The starting design is an 89-residue minibinder that lays its first two helices across a surface made mostly of loops on its target, a DUF1540 domain-containing protein from Cellulomonas.

Target sequence: MSTLMDMPAVAECSVAGCSYNDHSHCHAAAVNIGGATGDAQCTTFFPLGTKGGLDKVITHVGACQRAECVHNTSLECTAESIRVGAGHEEADCLTFSPR

Starting design: HSPSAEILLKQLEKAKSPNDGRVLVLNVKEYLKEEKEKSGGEKKIDVDLFEEEAKKFIKEAFNGKLSKKERRKKIREFKKKLRKFLFNQ

Computed backbone of the complex, before any changes:
Amino acid sequence: MSTLMDMPAVAECSVAGCSYNDHSHCHAAAVNIGGATGDAQCTTFFPLGTKGGLDKVITHVGACQRAECVHNTSLECTAESIRVGAGHEEADCLTFSPR
Amino acid sequence: HSPSAEILLKQLEKAKSPNDGRVLVLNVKEYLKEEKEKSGGEKKIDVDLFEEEAKKFIKEAFNGKLSKKERRKKIREFKKKLRKFLFNQ
């Protein structure tokens, strides 16, 4: 059974407007990657105007709903790591690679 | 109230799928562990009870059988419990 530590890390997040983002790092314990079509979106993006999260953390991809991604196996990401940043949406998985 | 706790409450309000719920639970659990450690045990934070209640909430709210209205009601009810865990009340 997979644990959070076995999931890929979010190596970088350039979405400065997200409440979990501090100095290009995510401070959530986990994120969900989703979206129905088009670019894969970080659905844990929250532009609340305040900053928060954990003091010291390595954020992992807790789930990914984009089954068409070459890295997705059974709704789990198998990439070594991912990057999150602005794409067509405010917070996209930049590692997303549809088949 | 802590900015981190407010963010977690908003994350609950915005959850739309079982995966959103699961990620929320992970984020709250780690926040509660951090708060317990920082308090040196002064705060009585039962992280195991939170996890048990949260897993039950996810199964009830995101089982695919609830209407949008019913799910929002379940979220509101769990938010009251979540506030107690987050604010030690």
């Amino acid at each position: 059974m997979s644990t959070l530590m076995d999931m890929p890390a979010v190596a970088e997040c350039s979405v400065a407007g997200c409440s979990y983002n501090d100095h290009s790092h995510c401070h959530a314990a986990a994120v969900n990657i989703g979206g129905a079509t088009g670019d894969a979106q970080c659905t844990t993006f929250f532009p609340l105007g305040t900053k928060g999260g954990l003091d010291k953390v390595i954020t992992h991809v807790g789930a990914c709903q984009r089954a068409e991604c070459v890295h997705n196996t059974s709704l789990e990401c198998t990439a070594e790591s991912i990057r999150v940043g602005a794409g067509h949406e405010e917070a996209d998985c930049l590692t997303f690679s549809p088949r | 109230h802590s900015p981190s706790a407010e963010i977690l409450l908003k994350q609950l309000e915005k959850a739309k799928s079982p995966n959103d719920g699961r990620v929320l639970v992970l984020n709250v659990k780690e926040y509660l562990k951090e708060e317990k450690e920082k308090s040196g045990g002064e705060k009585k934070i039962d992280v195991d009870l939170f996890e048990e209640e949260a897993k039950k909430f996810i199964k009830e709210a995101f089982n695919g059988k609830l209407s949008k209205k019913e799910r929002r009601k379940k979220i509101r009810e769990f938010k009251k419990k979540l506030r107690k865990f987050l604010f030690n009340q």

On binder helix 1, I7 nestles among target S19, Y20, L48 and G52, while Q11 hydrogen-bonds to target Y20. On helix 2, V23 covers target A30, V31, N32 and G62, and N27 hydrogen-bonds to the backbone of target A29 and A30.

All structures and binding effects here are computed, not measured. Each candidate adds mutations to the best design so far, called the template. Residues belong to the binder unless marked as the target's.

## Candidate 1: E30K+Y31I

E30K+Y31I leaves predicted affinity greatly diminished versus the template. E30 originally rests against target A29 and L54, and Y31 grazes that same leucine. The candidate cannot be placed reliably on the target, so contacts cannot tell us whether the charge reversal or the lost ring matters more.

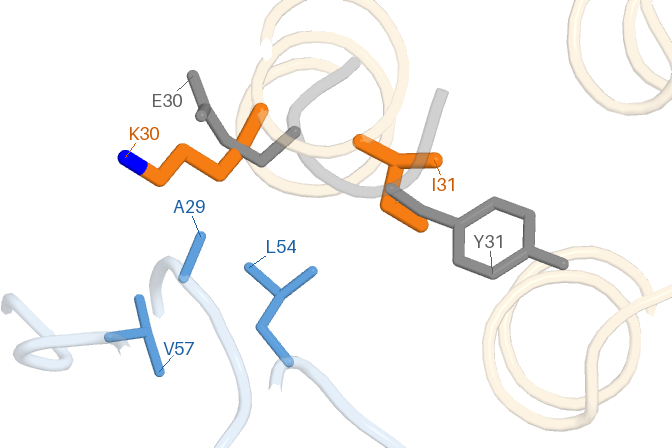
E30K+Y31I near target A29, L54 and V57, with old side chains gray, new ones orange and target residues blue. Here and below, any dashes link polar atoms that lie close in one sampled model; a bond that most other predictions lack is treated as absent in the text.

## Candidate 2: I7L+S17D

Basically, I7L+S17D leaves predicted binding about where it was. Leucine keeps the contacts with target S19, Y20 and G52, trading target L48 for F46, which suggests that a similar hydrophobic shape fits here. D17 gives up the serine's hydrogen bond to target Q65.

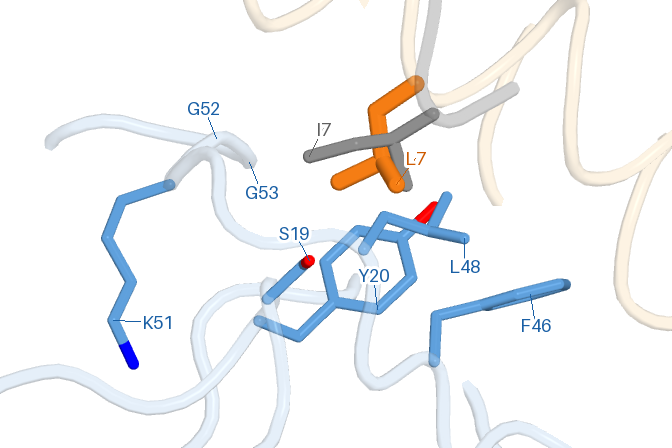
I7L among target S19, Y20, F46, L48 and G52.

## Candidate 3: S4I+Q11L

Once S4I+Q11L is in the sequence, affinity is expected to be much lower. I4 touches target G52 and G53, and L11 stays against target F46, but neither side chain can hydrogen-bond. The bonds to the target's G53 backbone and Y20 disappear, a plausible cost despite a new one from K14 to the target's T43 backbone.

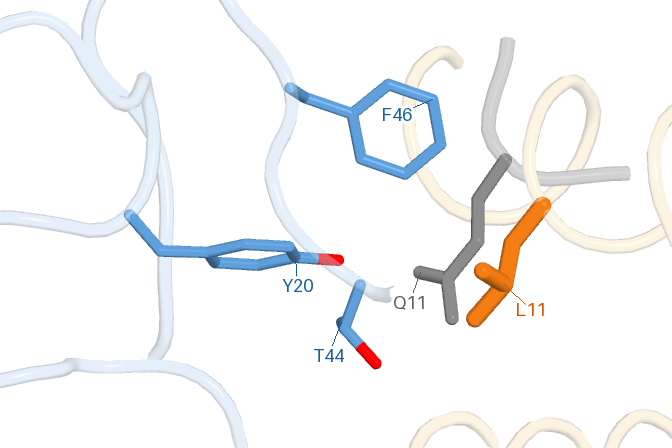
Q11L beside target Y20, T44 and F46.

## Candidate 4: D20E+V25K

In the D20E+V25K variant, modelled recognition of the target roughly equals the template's. D20 hydrogen-bonds to target N32 and T43, whereas the longer E20 simply leans on target N32, so those bonds appear dispensable. Position 25 makes no lasting target contact with either side chain.

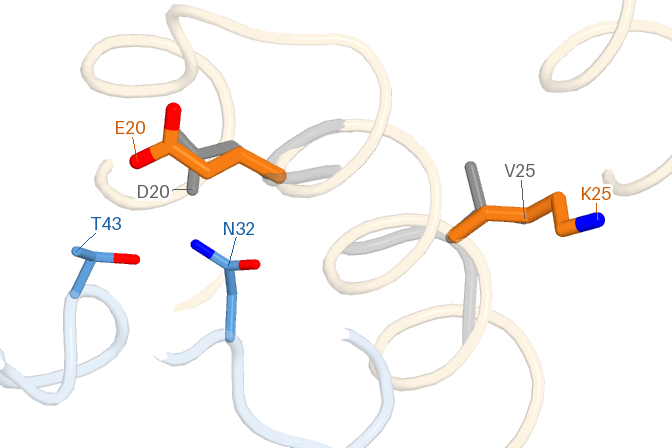
D20E+V25K, shown with target N32 and T43.

## Candidate 5: Q11R+L26Y

The predicted effect of Q11R+L26Y on binding is negative. R11 exchanges the hydrogen bond to target Y20 for one to the backbone of target T43, while D20 loses its own bond to that threonine. Y26 reaches beyond target A30 to L4 and G62. The added contact apparently does not compensate for the rearranged bonds.

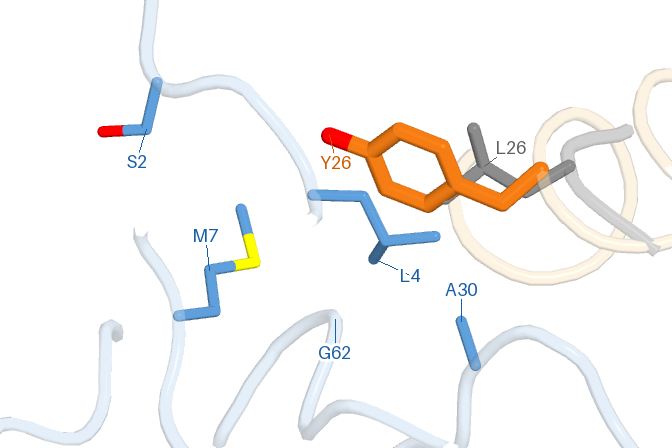
L26Y near target L4, M7, A30 and G62.

## Candidate 6: N27L+K38Y

With N27L+K38Y, computed affinity is sharply diminished. No dependable bound structure emerges. K38 only brushes target D55 in the template, so suspicion falls on N27L: leucine resembles asparagine in size but lacks the amide that bonds to the backbone of target A29 and A30.

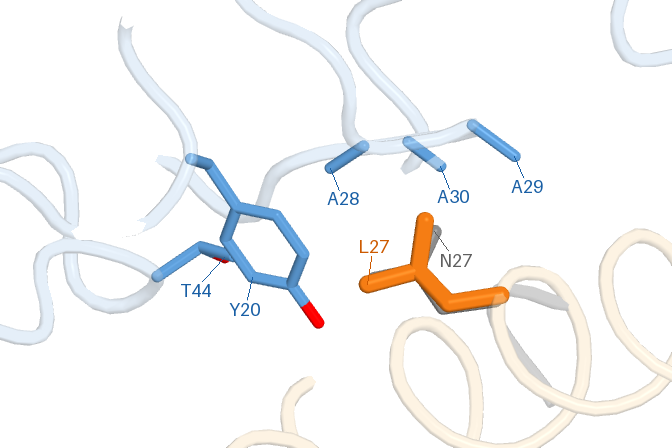
N27L laid onto the earlier design's pose, near target A28, A29 and A30.

## Candidate 7: S4F+L8F+Q11M+N27Q

S4F+L8F+Q11M+N27Q pushes predicted binding steeply downward. The candidate's placement is uncertain, leaving only the old contacts to reason from. The groups that bond to target G53 and Y20 are removed, the amide facing target A29 and A30 moves outward, and position 8 gains bulk near target Y20. Any of these could contribute.

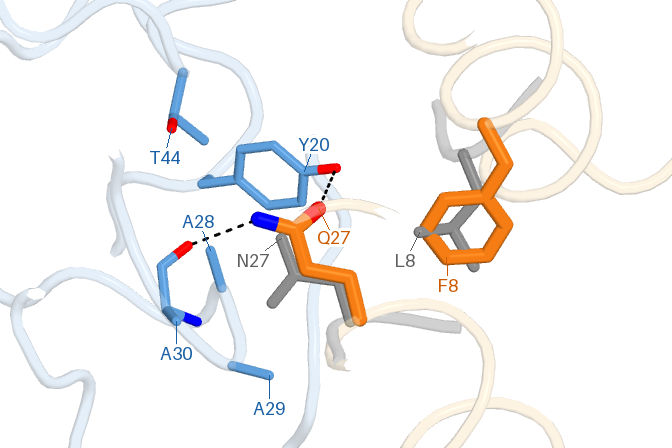
N27Q and L8F with target Y20, A29, A30 and T44.

## Candidate 8: D20T+V23S

Once D20T+V23S is in place, predicted affinity is far lower. S23 hydrogen-bonds to target N32 but abandons valine's broad contact with target A30, V31 and G62. T20 touches target N32 without the aspartate's hydrogen bonds. Since candidate 4 tolerates losing those bonds, the missing nonpolar cover at 23 is the likelier cause.

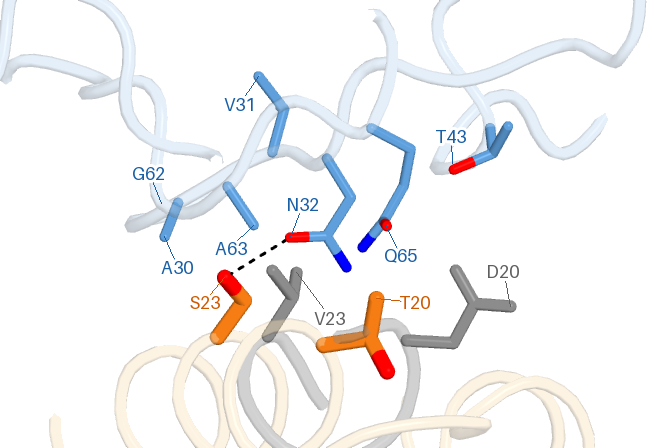
D20T+V23S facing target A30, V31, N32, T43 and G62.

## Candidate 9: Q11E+N19H

In the Q11E+N19H variant, predicted recognition is about level with the template's. E11 preserves the bond to target Y20 and the contact with target F46, and H19 sits against target A63 and Q65 as asparagine does. Elsewhere, R22 gains a salt bridge to target E76, while S17 loses its bond to target Q65.

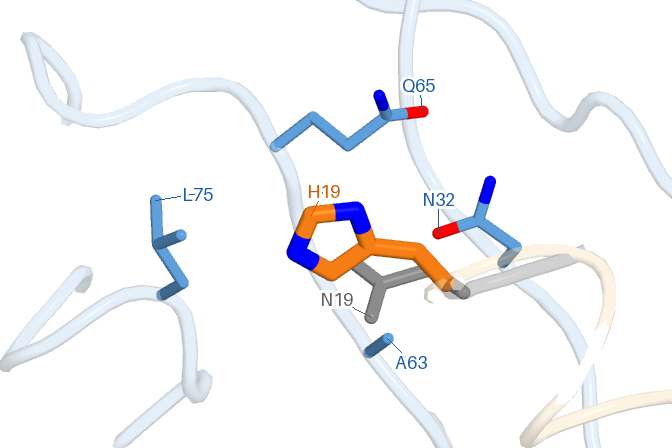
N19H beside target N32, A63, Q65 and L75.

## Candidate 10: Q11E+D20E

The computed effect of Q11E+D20E on binding is positive, and this candidate becomes the template. E11 keeps glutamine's contacts, and its carboxylate may accept a stronger hydrogen bond from target Y20. E20 rests on target N32 without the aspartate's bonds. Each mutation has already appeared in a neutral pair, and the contacts do not explain why they help together.

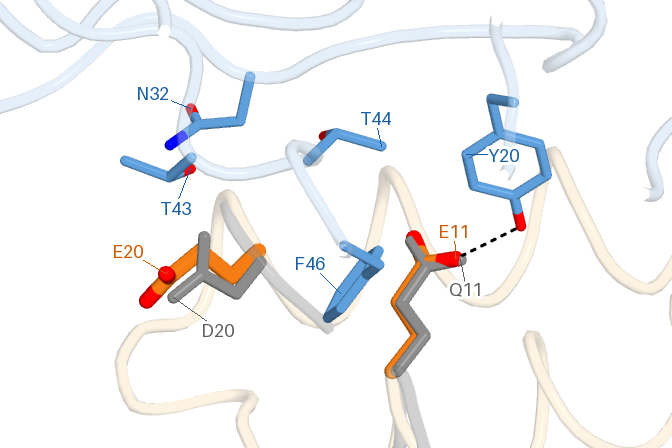
Q11E+D20E with target Y20, N32, T43 and F46.

## Candidate 11: I7E+R22K

I7E+R22K leaves expected affinity severely diminished versus the new template. Of isoleucine's partners, E7 retains only target L48. The binder shifts, and S4 loses its bond to target G53. Although K22 bonds to the target's G62 backbone and pairs with target E76, where R22 merely skims target M1, placing a charge in the hydrophobic seat at 7 probably costs more.

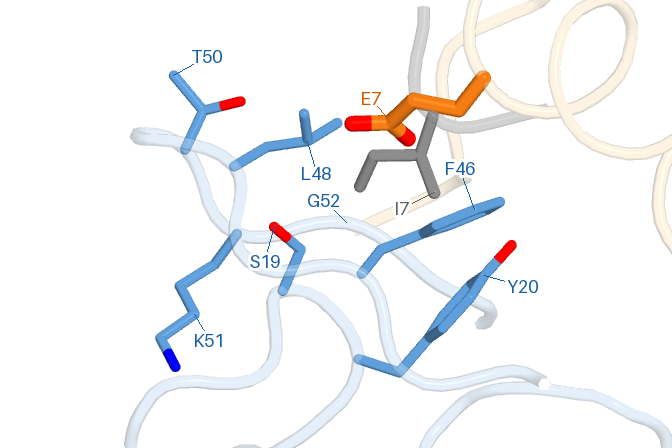
I7E among target S19, Y20, F46, L48 and G52.

## Candidate 12: L8F+N19Y+R22V+N27I

Basically, L8F+N19Y+R22V+N27I drives modelled binding far downward. The complex is too uncertain for its contacts to be read. In the template, L8 and R22 hardly meet the target, and N19 touches target A63. Removing N27's bonds to the target backbone is a reasonable explanation, though that change is not isolated.

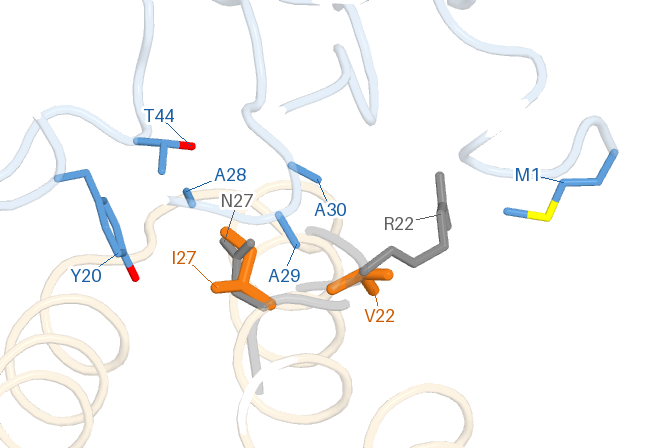
N27I and R22V laid onto the earlier design's pose, with target M1, A29 and A30.

## Candidate 13: K10I+N19Y

Once K10I+N19Y is in the sequence, affinity is predicted to be higher, and both mutations join the template. I10 replaces lysine against target L48, matching one hydrophobic side chain with another. Y19 extends from target A63 to Q65 and L75. Either change could supply the gain, which comes despite S17 losing its bond to target Q65.

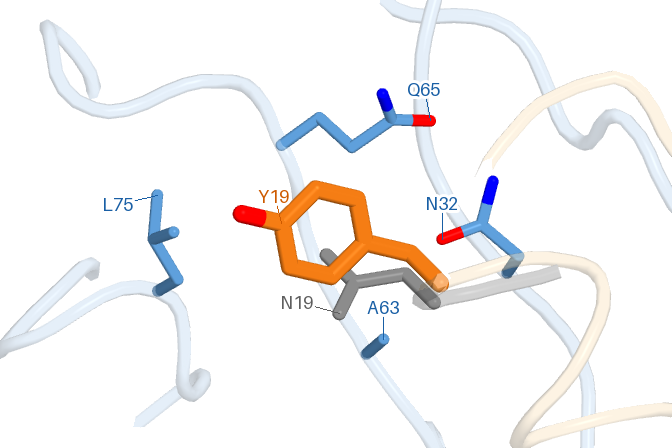
N19Y beside target N32, A63, Q65 and L75.

## Candidate 14: E11W+E30K

In the E11W+E30K variant, computed recognition of the target is poorer than in the template. W11 spreads over target Y20, T44 and F46 but drops the hydrogen bond to the tyrosine, again suggesting that bulk cannot replace it. K30 keeps the contacts with target A29 and L54, although its reversed charge may also matter.

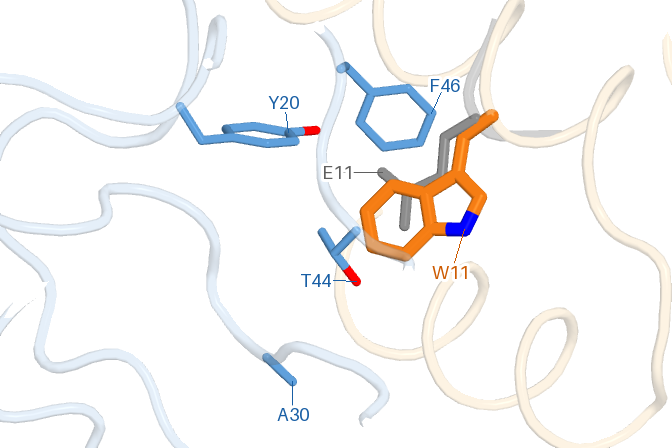
E11W near target Y20, A30, T44 and F46.

## Candidate 15: L8V+I10M+N27D+K38E

The predicted effect of L8V+I10M+N27D+K38E on binding is strongly negative. Contacts at 8 and 10 hardly change. K38, which forms a salt bridge with target D55 in this template, becomes an acid that probably repels it. D27 still bonds to the backbone of target A29 and A30, but taking a charged group out of water there may be costly.

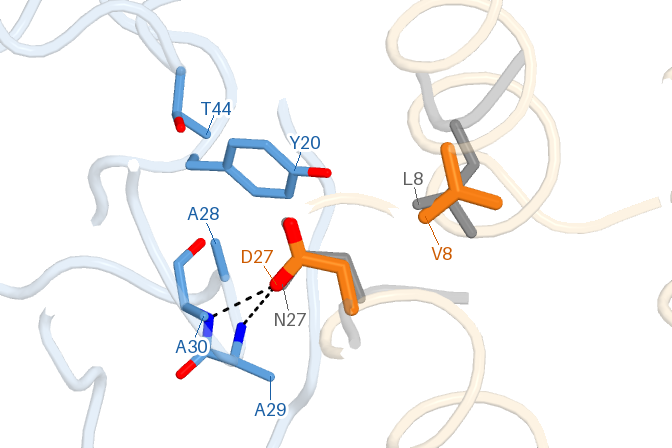
N27D and L8V with target Y20, A29, A30 and T44.

## Candidate 16: Y19Q+L26I+E52K+K56E

With Y19Q+L26I+E52K+K56E, predicted affinity is improved, and all four mutations enter the template. Q19 keeps tyrosine's contacts with target A63, Q65 and L75, while S17 regains its bond to target Q65. I26 stays on target A30 and adds target L4. Positions 52 and 56, on helix 3, have no persistent target contact before or after, so the interface changes are the likelier contributors.

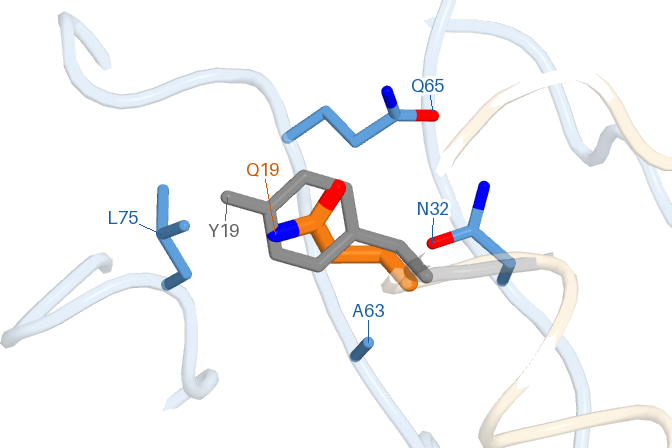
Y19Q beside target N32, A63, Q65 and L75.

## Candidate 17: Q19I+E34Y

Q19I+E34Y pushes expected binding sharply downward. I19 touches the same residues as glutamine. Y34 remains against target L54 and bonds to target D55, but no longer through that residue's backbone. Meanwhile E20 lets go of target N32 and T43, and R22 loses a salt bridge to target E76, hinting that helix 2 is less well seated.

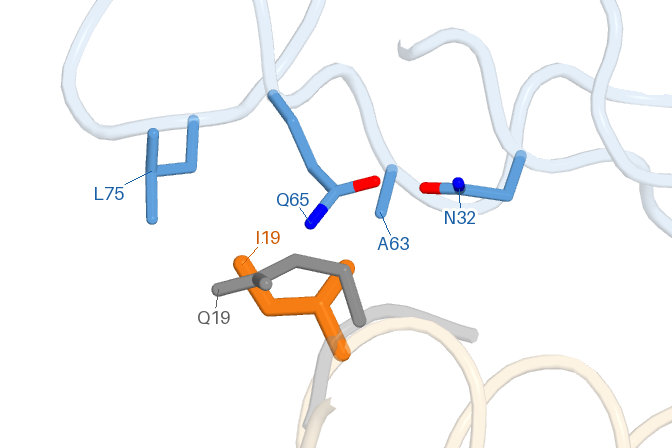
Q19I beside target N32, A63, Q65 and L75.

## The final design

Candidate 16 is the best overall, with far better predicted binding than the start. Relative to that starting design, it carries K10I+Q11E+N19Q+D20E+L26I+E52K+K56E.

Final sequence: HSPSAEILLIELEKAKSPQEGRVLVINVKEYLKEEKEKSGGEKKIDVDLFEKEAKEFIKEAFNGKLSKKERRKKIREFKKKLRKFLFNQ

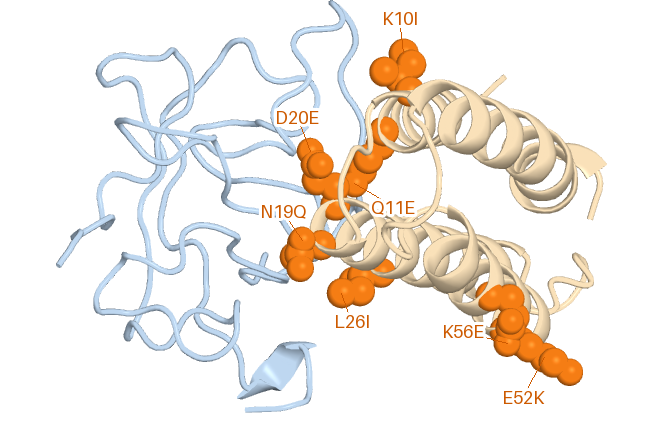
The whole final complex, with the target pale blue, the binder pale orange and side chains that differ from the start as orange spheres.

## What this target wants

The predictions favor compact hydrophobic side chains interspersed with hydrogen bonds to the target's loops. The nonpolar positions are 7 (isoleucine or leucine, near target Y20 and G52), 10 (isoleucine, on target L48), 23 (valine, over target A30 to N32) and 26 (isoleucine, by target L4 and A30).

For polar contacts, they favor S4, N27 and E34 facing the target backbone, and glutamate at 11 bonding to target Y20, together with glutamate at 20 beside target N32. At 19, glutamine or tyrosine reaches target L75.

Because mutations always come in combination here, the cautions are inferences. The predictions argue against a charge at 7, a small polar residue at 23, side chains at 11 that forfeit the bond to target Y20, lysine at 30, and an acid at 38 beside target D55. They also favor leaving S4, N27 and E34 alone: every candidate that replaces one of these backbone partners is predicted to bind far more weakly.